Side-chain replacements in a nanobody against YncA

The target is the N-acyltransferase YncA from Planctomycetia: MKIRPACVDDASEIAEIYNHYVSAGGSTFDTIRWTESVVRRWIPPKPPGGWYVAVDDDATVIGWTTLRPISQREGFRHTCESAIYLLPAAQGRGIADPLQNAIFDHCRRHGVHHVMARIIADNQRSVAFHQRHGFETVGIQKEVGYLNKRWVDLVVMQLLVDIPIDD

The starting binder is a nanobody: QVQLVESGGGLVQAGGSLRLSCAASGSIIRILKKGWYRQAPGKQRELVATIVSEDIIYYADSVKGRFTISRDNAKNTVYLQMNSLKPEDTAVYYCRHRLRLSSGSGYYWGQGTQVTVSS

Computed backbone of the complex, before any changes:
């Protein structure tokens, strides 16, 4: 298993993984499936953004992670949101850890100090995963989403990354 | 339907060379990822080389510097140039591509071609 930056020809596998969660519900607020053509346009992301894939021994994409700026406003230039998704069969095998570490290394290289994660409250596996990586809960946005005819709460989590001092 | 066909295998003496071809045919919108795999007698199938994107290529450590993967997009054909062959390279060689079809994207295997390297 190896971690590398995403390439445009990963787009169909990236979409396939995400679309599993769109169809299953409970892990994303998107209700419309991603297409390969749309995902291809997002790769490579512009810095400070990042996109990384985990590949198995057959070079098949089994998980991915992103880092996206939260705003174009200059004062937020050091703040990004992370997301991580695995093939269901890859869950619980420690594959998410090296993906998350690649995001932290990316943050150090590109000056990202604040990383946030927004997690559907029922997704306790993701909450626990982020806690294990040092994220802390900022709060809960009650009924901020509407999915499957139900109001859905969102947990907001954060982590501060020590970035190199610009002398 | 969609078909991947390997050719170019055969018997060769150690130190020799072979060039394998994998021709893709059928209603293919795009060939996304390209790869060569091999299975030696009594062994599990292993990755030999892959083109992940236009300029991103990976090789197994056992073949680095001896094998080269390449492609001819006009012919929908992927090649494996195998130089300095060793008896350990004896295997059935398979191509495996990720293809985009009108029905969706997926991985497809060829039927394989035998490569035998004699000492």
């Amino acid at each position: 298993m190896k971690i590398r930056p995403a390439c445009v020809d990963d787009a169909s596998e990236i979409a396939e993984i995400y679309n599993h969660y769109v169809s299953a519900g409970g892990s994303t607020f998107d209700t419309i499936r991603w297409t390969e053509s749309v995902v291809r346009r997002w790769i490579p992301p512009k810095p400070p953004g990042g996109w990384y894939v985990a590949v198995d021994d057959d070079a098949t994409v089994i998980g991915w992670t992103t880092l996206r700026p939260i705003s174009q406003r200059e004062g937020f230039r050091h703040t990004c949101e992370s997301a991580i998704y695995l093939l269901p069969a890859a869950q619980g095998r420690g594959i998410a850890d090296p993906l998350q570490n690649a995001i932290f290394d990316h943050c150090r290289r590109h000056g990202v100090h604040h990383v946030m994660a927004r997690i559907i409250a029922d997704n306790q596996r993701s909450v626990a995963f982020h806690q294990r990586h040092g994220f802390e809960t900022v709060g809960i946005q009650k009924e901020v989403g509407y999915l499957n005819k139900r109001w859905v709460d969102l947990v907001v989590m954060q982590l501060l990354v020590d970035i190199p001092i610009d002398d | 339907q969609v078909q991947l066909v390997e050719s170019g295998g055969g018997l060769v003496q150690a130190g020799g060379s072979l060039r394998l071809s994998c021709a893709a045919s059928g209603s293919i919108i795009r060939i996304l990822k390209k790869g060569w795999y091999r299975q030696a007698p009594g062994k599990q199938r292993e990755l030999v080389a892959t083109i992940v994107s236009e300029d991103i290529i990976y090789y197994a450590d056992s073949v680095k510097g001896r094998f080269t993967i390449s492609r001819d997009n006009a012919k929908n054909t992927v090649y494996l140039q195998m130089n300095s062959l060793k008896p350990e390279d004896t295997a059935v060689y398979y191509c495996r591509h990720r293809l985009r079809l009108s029905s969706g994207s997926g991985y497809y295997w060829g039927q394989g071609t035998q490569v035998t390297v004699s000492s």

The site on the target is largely acidic. It includes helical residues Asp9, Asp10, Ser12, Glu13, Glu16, Glu36 and Arg40, the strand residue Arg4, and loop residues Cys7 and Asp57 through Val61. All structures and binding effects here are computed, not measured.

Numbering is sequential along each chain, without an antibody scheme, and both chains have a position 58 that comes into play. Each candidate is compared with the parent sequence, the best design up to that point.

Would p.Ser53Tyr with p.Tyr58Trp make the binder better? In the binder's CDR2, Ser53 rests against target Cys7 and Tyr58 against target Arg4.

Result: Probably not; it looks far worse. No reliable bound arrangement is predicted. Both replacements add bulk and may crowd the interface, but their effects cannot be separated here.

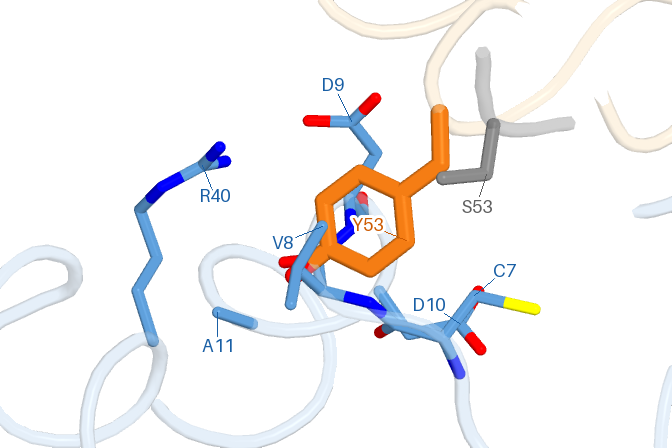
The p.Ser53Tyr replacement is overlaid on the parent's pose near target Cys7, Asp9 and Asp10, with the old side chain gray, the new one orange and target residues blue. In every panel, a dashed line is a polar contact in that particular model; only those that persist from model to model count as bonds in the text.

Should I expect p.Thr50Val to boost binding? The binder's Thr50, in CDR2, only grazes target Ala59.

Result: Yes, a boost is predicted, and this becomes the parent sequence. Valine also just grazes Ala59, while binder Leu47 now leans on target Asp58. Exchanging a hydroxyl for a methyl group plausibly suits the nonpolar alanine.

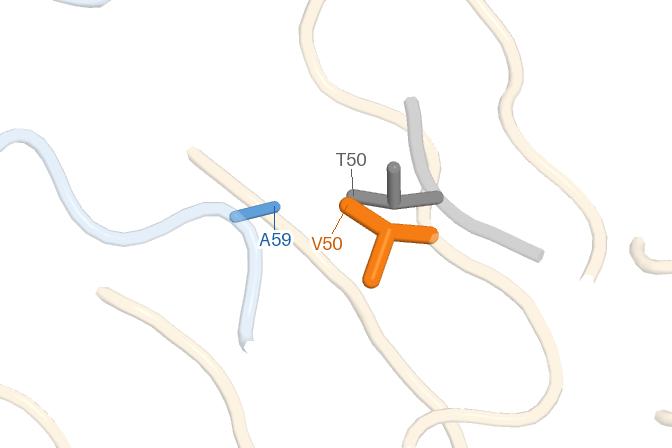
The p.Thr50Val replacement is shown beside target Ala59.

Is p.Ser53Tyr alone expected to increase affinity? The binder's Ser53 now lightly brushes target Cys7 and Asp9.

Result: No; a large decrease is expected, with no credible docking. Tyrosine here is enough to upset the prediction, perhaps because its ring does not fit where serine does.

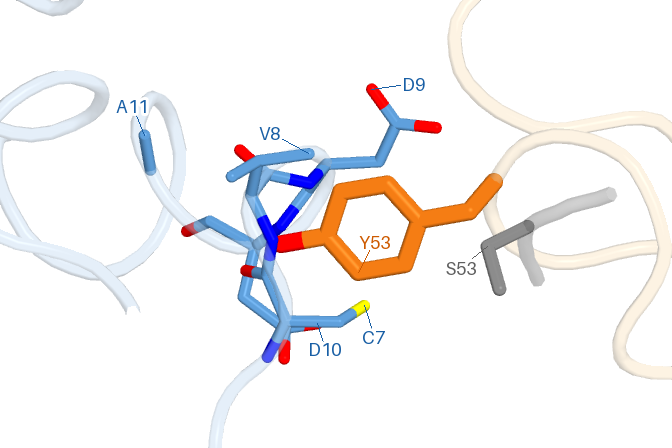
The p.Ser53Tyr replacement is overlaid on the parent's pose near target Cys7 through Ala11.

Would p.Lys33Thr make the binder better? The binder's Lys33, in CDR1, forms salt bridges with target Asp10 and Glu13, although it also lies near the positive Arg4.

Result: Probably not; it looks far worse, and its placement on the target is uncertain. Short, neutral threonine cannot form those salt bridges, which seem to outweigh any repulsion from Arg4.

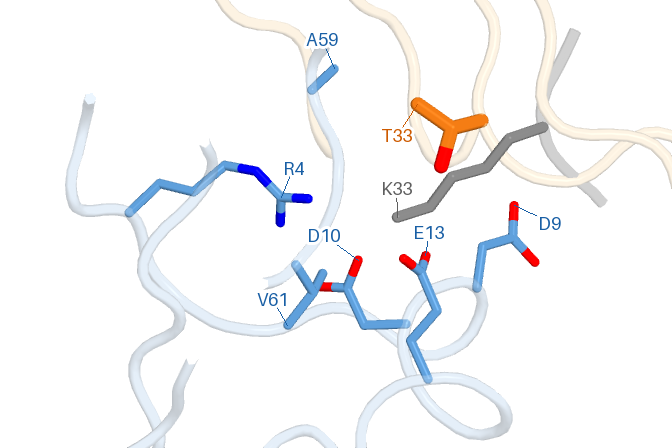
The p.Lys33Thr replacement is shown with target Arg4, Asp10 and Glu13.

Should I expect p.Ser53Phe with p.Tyr58Leu to boost binding? Binder Ser53 skims target Cys7 and Asp9, and binder Tyr58 now lies against target Lys2.

Result: No, expect a steep decline, with no dependable complex predicted. This fits the idea that position 53 lacks room for a ring, though the leucine could contribute.

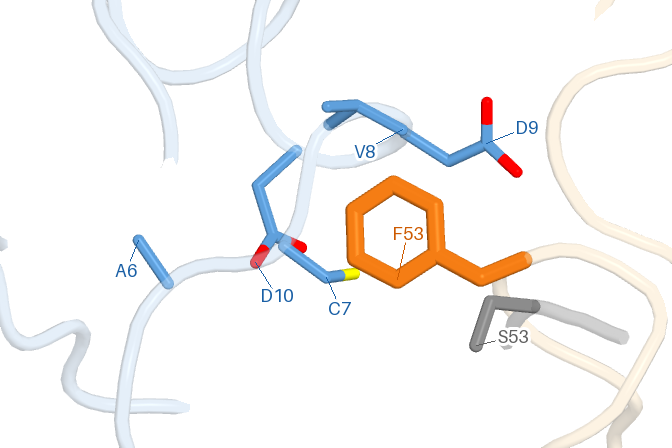
The p.Ser53Phe replacement is overlaid on the parent's pose near target Ala6 through Asp10.

Is p.Arg96Lys expected to increase affinity? The binder's Arg96, in CDR3, hydrogen-bonds to target Thr60.

Result: No; a decrease is expected. Lysine loses that bond and only brushes target Asp58 and Thr60, although binder Ser53 settles against Cys7. The charge is unchanged, so arginine's reach and broad hydrogen-bonding group are probably what matter.

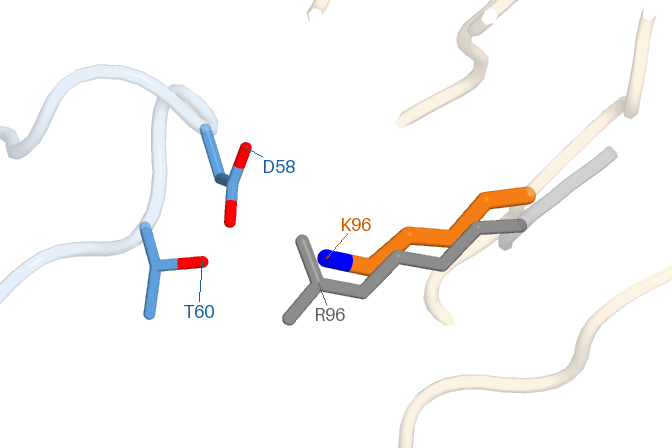
The p.Arg96Lys replacement is shown with target Asp58 and Thr60.

Would p.Val50Leu with p.Tyr58Asp make the binder better? Binder Val50 grazes target Ala59, and binder Tyr58 rests on target Lys2.

Result: Probably, yes, and both replacements enter the parent sequence. Leu50 and the new aspartate touch those same partners only lightly. Binder Ser53 gains packing with Cys7, while binder Leu47 loses it with target Asp58. A negative charge may suit the neighbourhood of Lys2, but no salt bridge appears, and neither replacement can be credited alone.

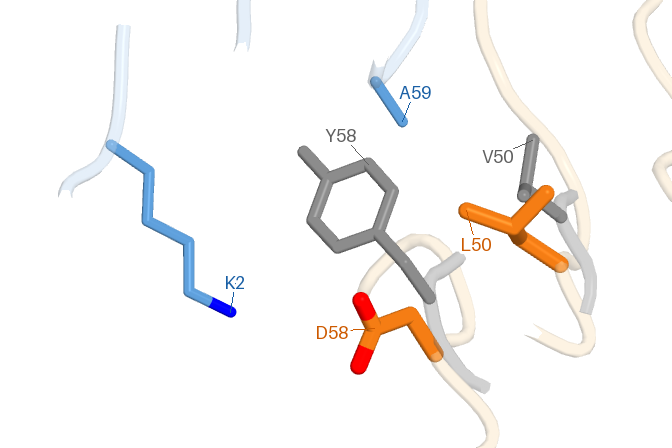
The p.Tyr58Asp and p.Val50Leu replacements are shown with target Lys2 and Ala59.

Should I expect p.Arg30Gly with p.Arg96Gly to boost binding? The binder's Arg30, in CDR1, sits near the like-charged target Arg40. Its Arg96 hydrogen-bonds to target Thr60 and the backbone of target Asp58.

Result: No, expect a sharp decline; the model finds no convincing fit. Losing Arg96's bonds is a plausible cause, given the lysine candidate, but the glycines may also loosen the loops.

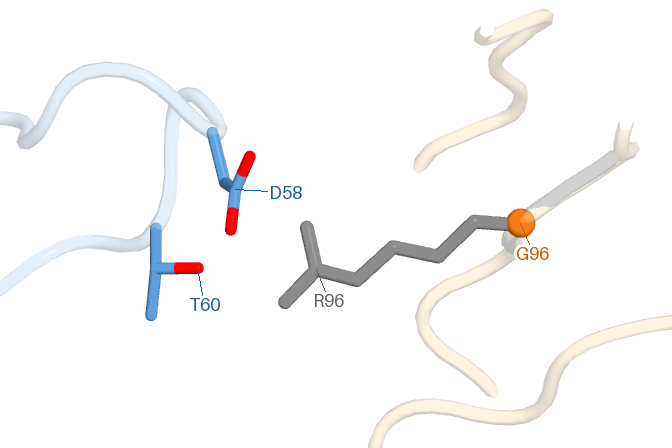
The p.Arg96Gly replacement is overlaid on the parent's pose beside target Asp58 and Thr60.

Is p.Leu32Asn with p.Asp58Tyr expected to increase affinity? The binder's Leu32, in CDR1, makes glancing contact with target Asp9, Ser12, Glu36 and Arg40. Binder Asp58 grazes target Lys2.

Result: No; essentially no change is expected, so the parent sequence stays. Asn32 brushes Asp9 and Glu36, and the restored tyrosine brushes Lys2. Binder Arg30 gains a salt bridge to Glu36, while Ser53 loses its packing with Cys7. The replacements could be individually neutral or could offset each other.

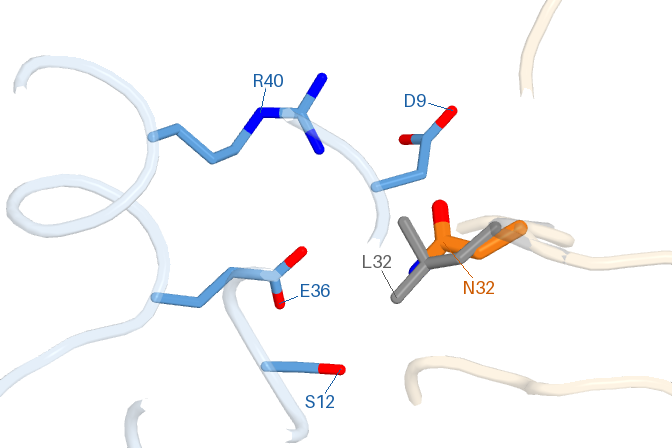
The p.Leu32Asn replacement is shown among target Asp9, Ser12, Glu36 and Arg40.

Would p.Lys33Asn with p.Arg98Lys make the binder better? Binder Lys33, near target Arg4, lies against Asp9 and Asp10 and pairs with the charges of Asp10 and Glu13. Binder Arg98, in CDR3, hydrogen-bonds to target Ser12, rests on Glu13 and forms a salt bridge with Glu16.

Result: Probably not; it looks far worse, with no trustworthy binding position. As with threonine, losing the charge at position 33 could suffice, so the cost of lysine at 98 remains unknown.

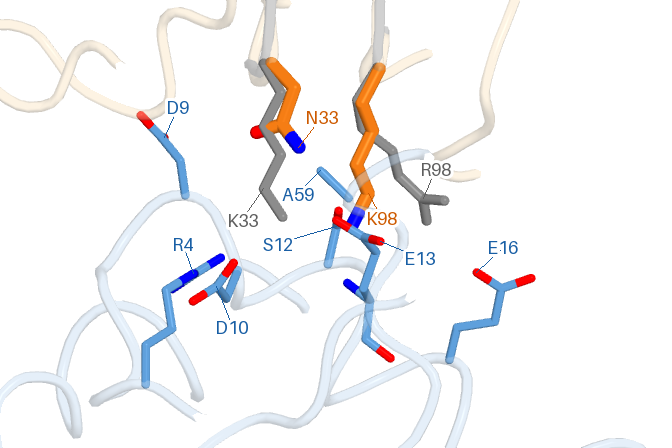
The p.Lys33Asn and p.Arg98Lys replacements are overlaid on the parent's pose near target Asp10, Ser12, Glu13 and Glu16.

Should I expect p.Leu32Asn with p.Leu50Val to boost binding? Binder Leu32 skims target Asp9, Ser12, Glu36 and Arg40, and binder Leu50 skims target Ala59.

Result: Yes, a boost is predicted, and both replacements are carried forward. Asn32 hydrogen-bonds to Glu36, and Val50 sits snugly against Ala59. Binder Arg30 again bridges to Glu36, and Ser53 again loses its packing with Cys7. An amide plausibly suits these polar surroundings better than leucine, but Asn32 gave no net gain alongside p.Asp58Tyr, so the credit stays with the combination.

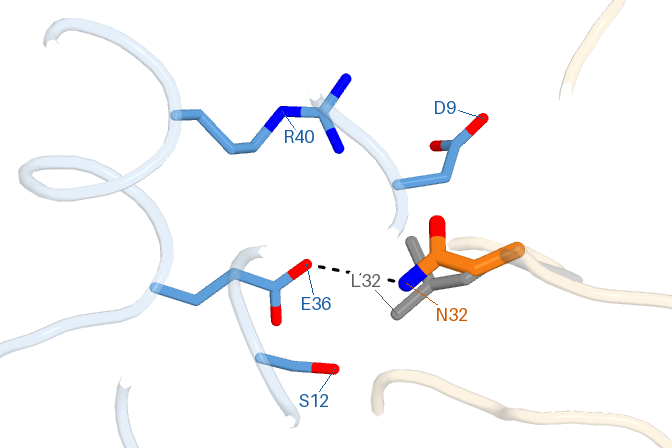
The p.Leu32Asn replacement is shown among target Asp9, Ser12, Glu36 and Arg40.

Is p.Ile56Trp with p.Arg98Thr expected to increase affinity? The binder's Ile56, in CDR2, rests on target Cys7, while its Arg98 engages target Ser12, Glu13 and Glu16.

Result: No; a large decrease is expected. Trp56 spreads over target Arg4, Pro5 and Cys7. Binder Arg30 and Asn32 gain packing with Arg40 and Asp9 respectively, and Lys33 bonds to the backbone of Ala59. However, Thr98 merely grazes Ser12, and binder Arg96 loses its bond to Thr60. The added contacts apparently cannot make up for the lost polar ones, including the Glu16 salt bridge, though tryptophan's own effect is not isolated.

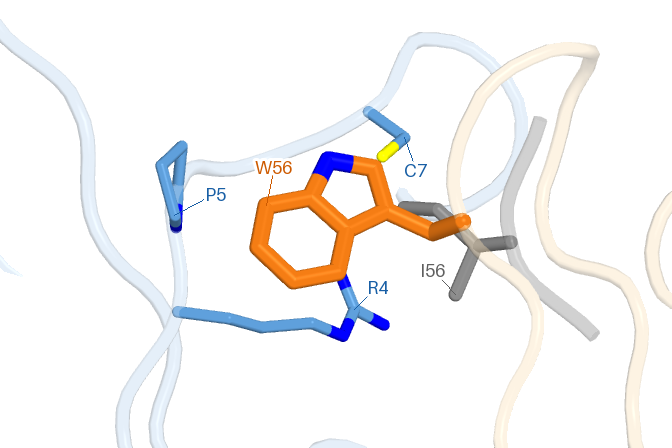
The p.Ile56Trp replacement is shown with target Arg4, Pro5 and Cys7.

Would p.Lys34Glu with p.Arg98Tyr make the binder better? The binder's Lys34, in CDR1, has no lasting contact with the target. Its Arg98 reaches target Ser12, Glu13 and Glu16.

Result: Probably not; it looks far worse. Tyr98 keeps the Ser12 hydrogen bond and lies against Ser12 and Glu13, but cannot form a salt bridge with Glu16. Glu34 makes no lasting contact either, and binder Ser105 loses a hydrogen bond to Glu36. Both replacements make the binder less positive, which probably suits this acidic site poorly.

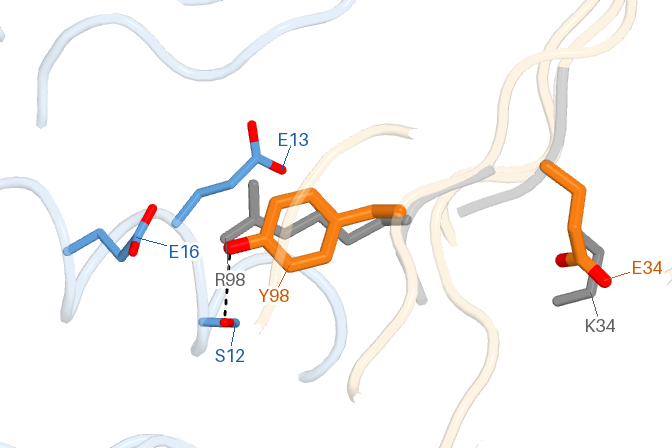
The p.Arg98Tyr and p.Lys34Glu replacements are shown with target Ser12, Glu13 and Glu16.

Should I expect p.Tyr107Arg to boost binding? The binder's Tyr107, in CDR3, hydrogen-bonds to target Glu13 and lies against Glu13 and Thr60.

Result: No, expect a large decline, with no reliable docking predicted. Added positive charge is not enough, even here. The flat ring and its hydroxyl probably provide a fit that flexible arginine cannot reproduce.

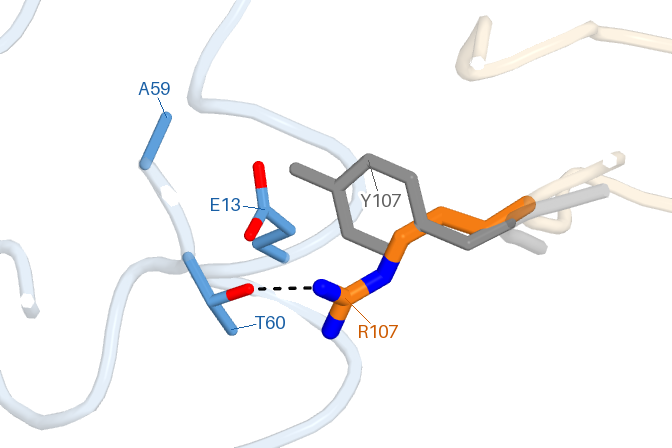
The p.Tyr107Arg replacement is shown with target Glu13, Ala59 and Thr60.

Is p.Arg98Tyr with p.Arg100Gly expected to increase affinity? Binder Arg98 holds target Ser12, Glu13 and Glu16, while binder Arg100, also in CDR3, only brushes target Glu36.

Result: No; a large decrease is expected, and the bound arrangement is uncertain. Removing the Glu16 salt bridge is again a likely factor, although glycine also removes a charge and may make CDR3 floppier.

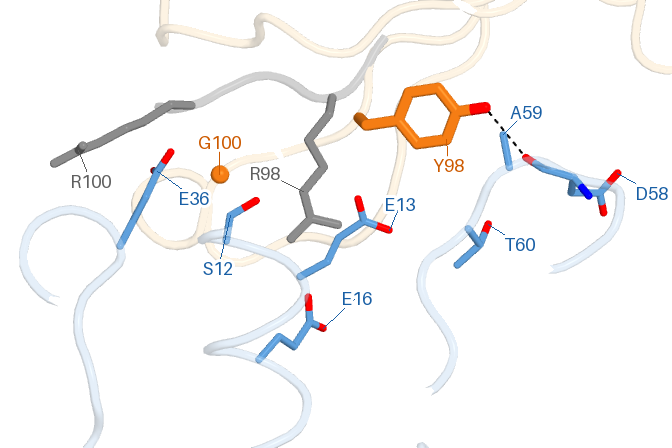
The p.Arg98Tyr and p.Arg100Gly replacements are shown with target Ser12, Glu13, Glu16 and Glu36.

The best design overall carries p.Leu32Asn, p.Thr50Val and p.Tyr58Asp relative to the start: QVQLVESGGGLVQAGGSLRLSCAASGSIIRINKKGWYRQAPGKQRELVAVIVSEDIIDYADSVKGRFTISRDNAKNTVYLQMNSLKPEDTAVYYCRHRLRLSSGSGYYWGQGTQVTVSS

It is predicted to be far better than the starting binder, with moderate confidence in the modelled interface.

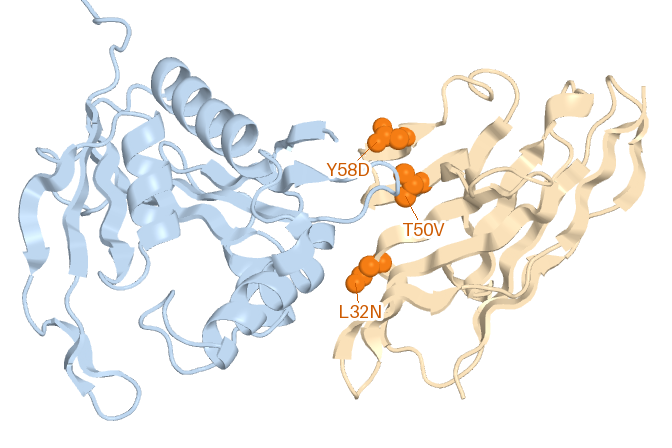
The final complex is shown with the target pale blue, the binder pale orange and side chains that differ from the start as orange spheres.

For this target, the predictions favor long, positive binder side chains facing the acidic helix: Lys33 at Asp10 and Glu13, and Arg98 at Ser12 and Glu16. They also favor an aromatic hydrogen-bond donor, Tyr107, between Glu13 and Thr60. Binder Arg96 and framework Tyr37 hold the target's loop by bonding to its Asp58 backbone, with Arg96 also reaching Thr60.

Around this core, the favored design places compact nonpolar residues, Val50 and Ile56, against target Ala59 and Cys7, and surrounds target Glu36 with the polar Arg30, Asn32 and Ser105. Aspartate at binder position 58 is supported only in combination.

The predictions argue against an aromatic ring at binder position 53, a neutral residue at 33, lysine at 96 and arginine at 107. Every candidate lacking Arg98 also fares far worse, though always with another replacement present, so keeping it is the cautious choice.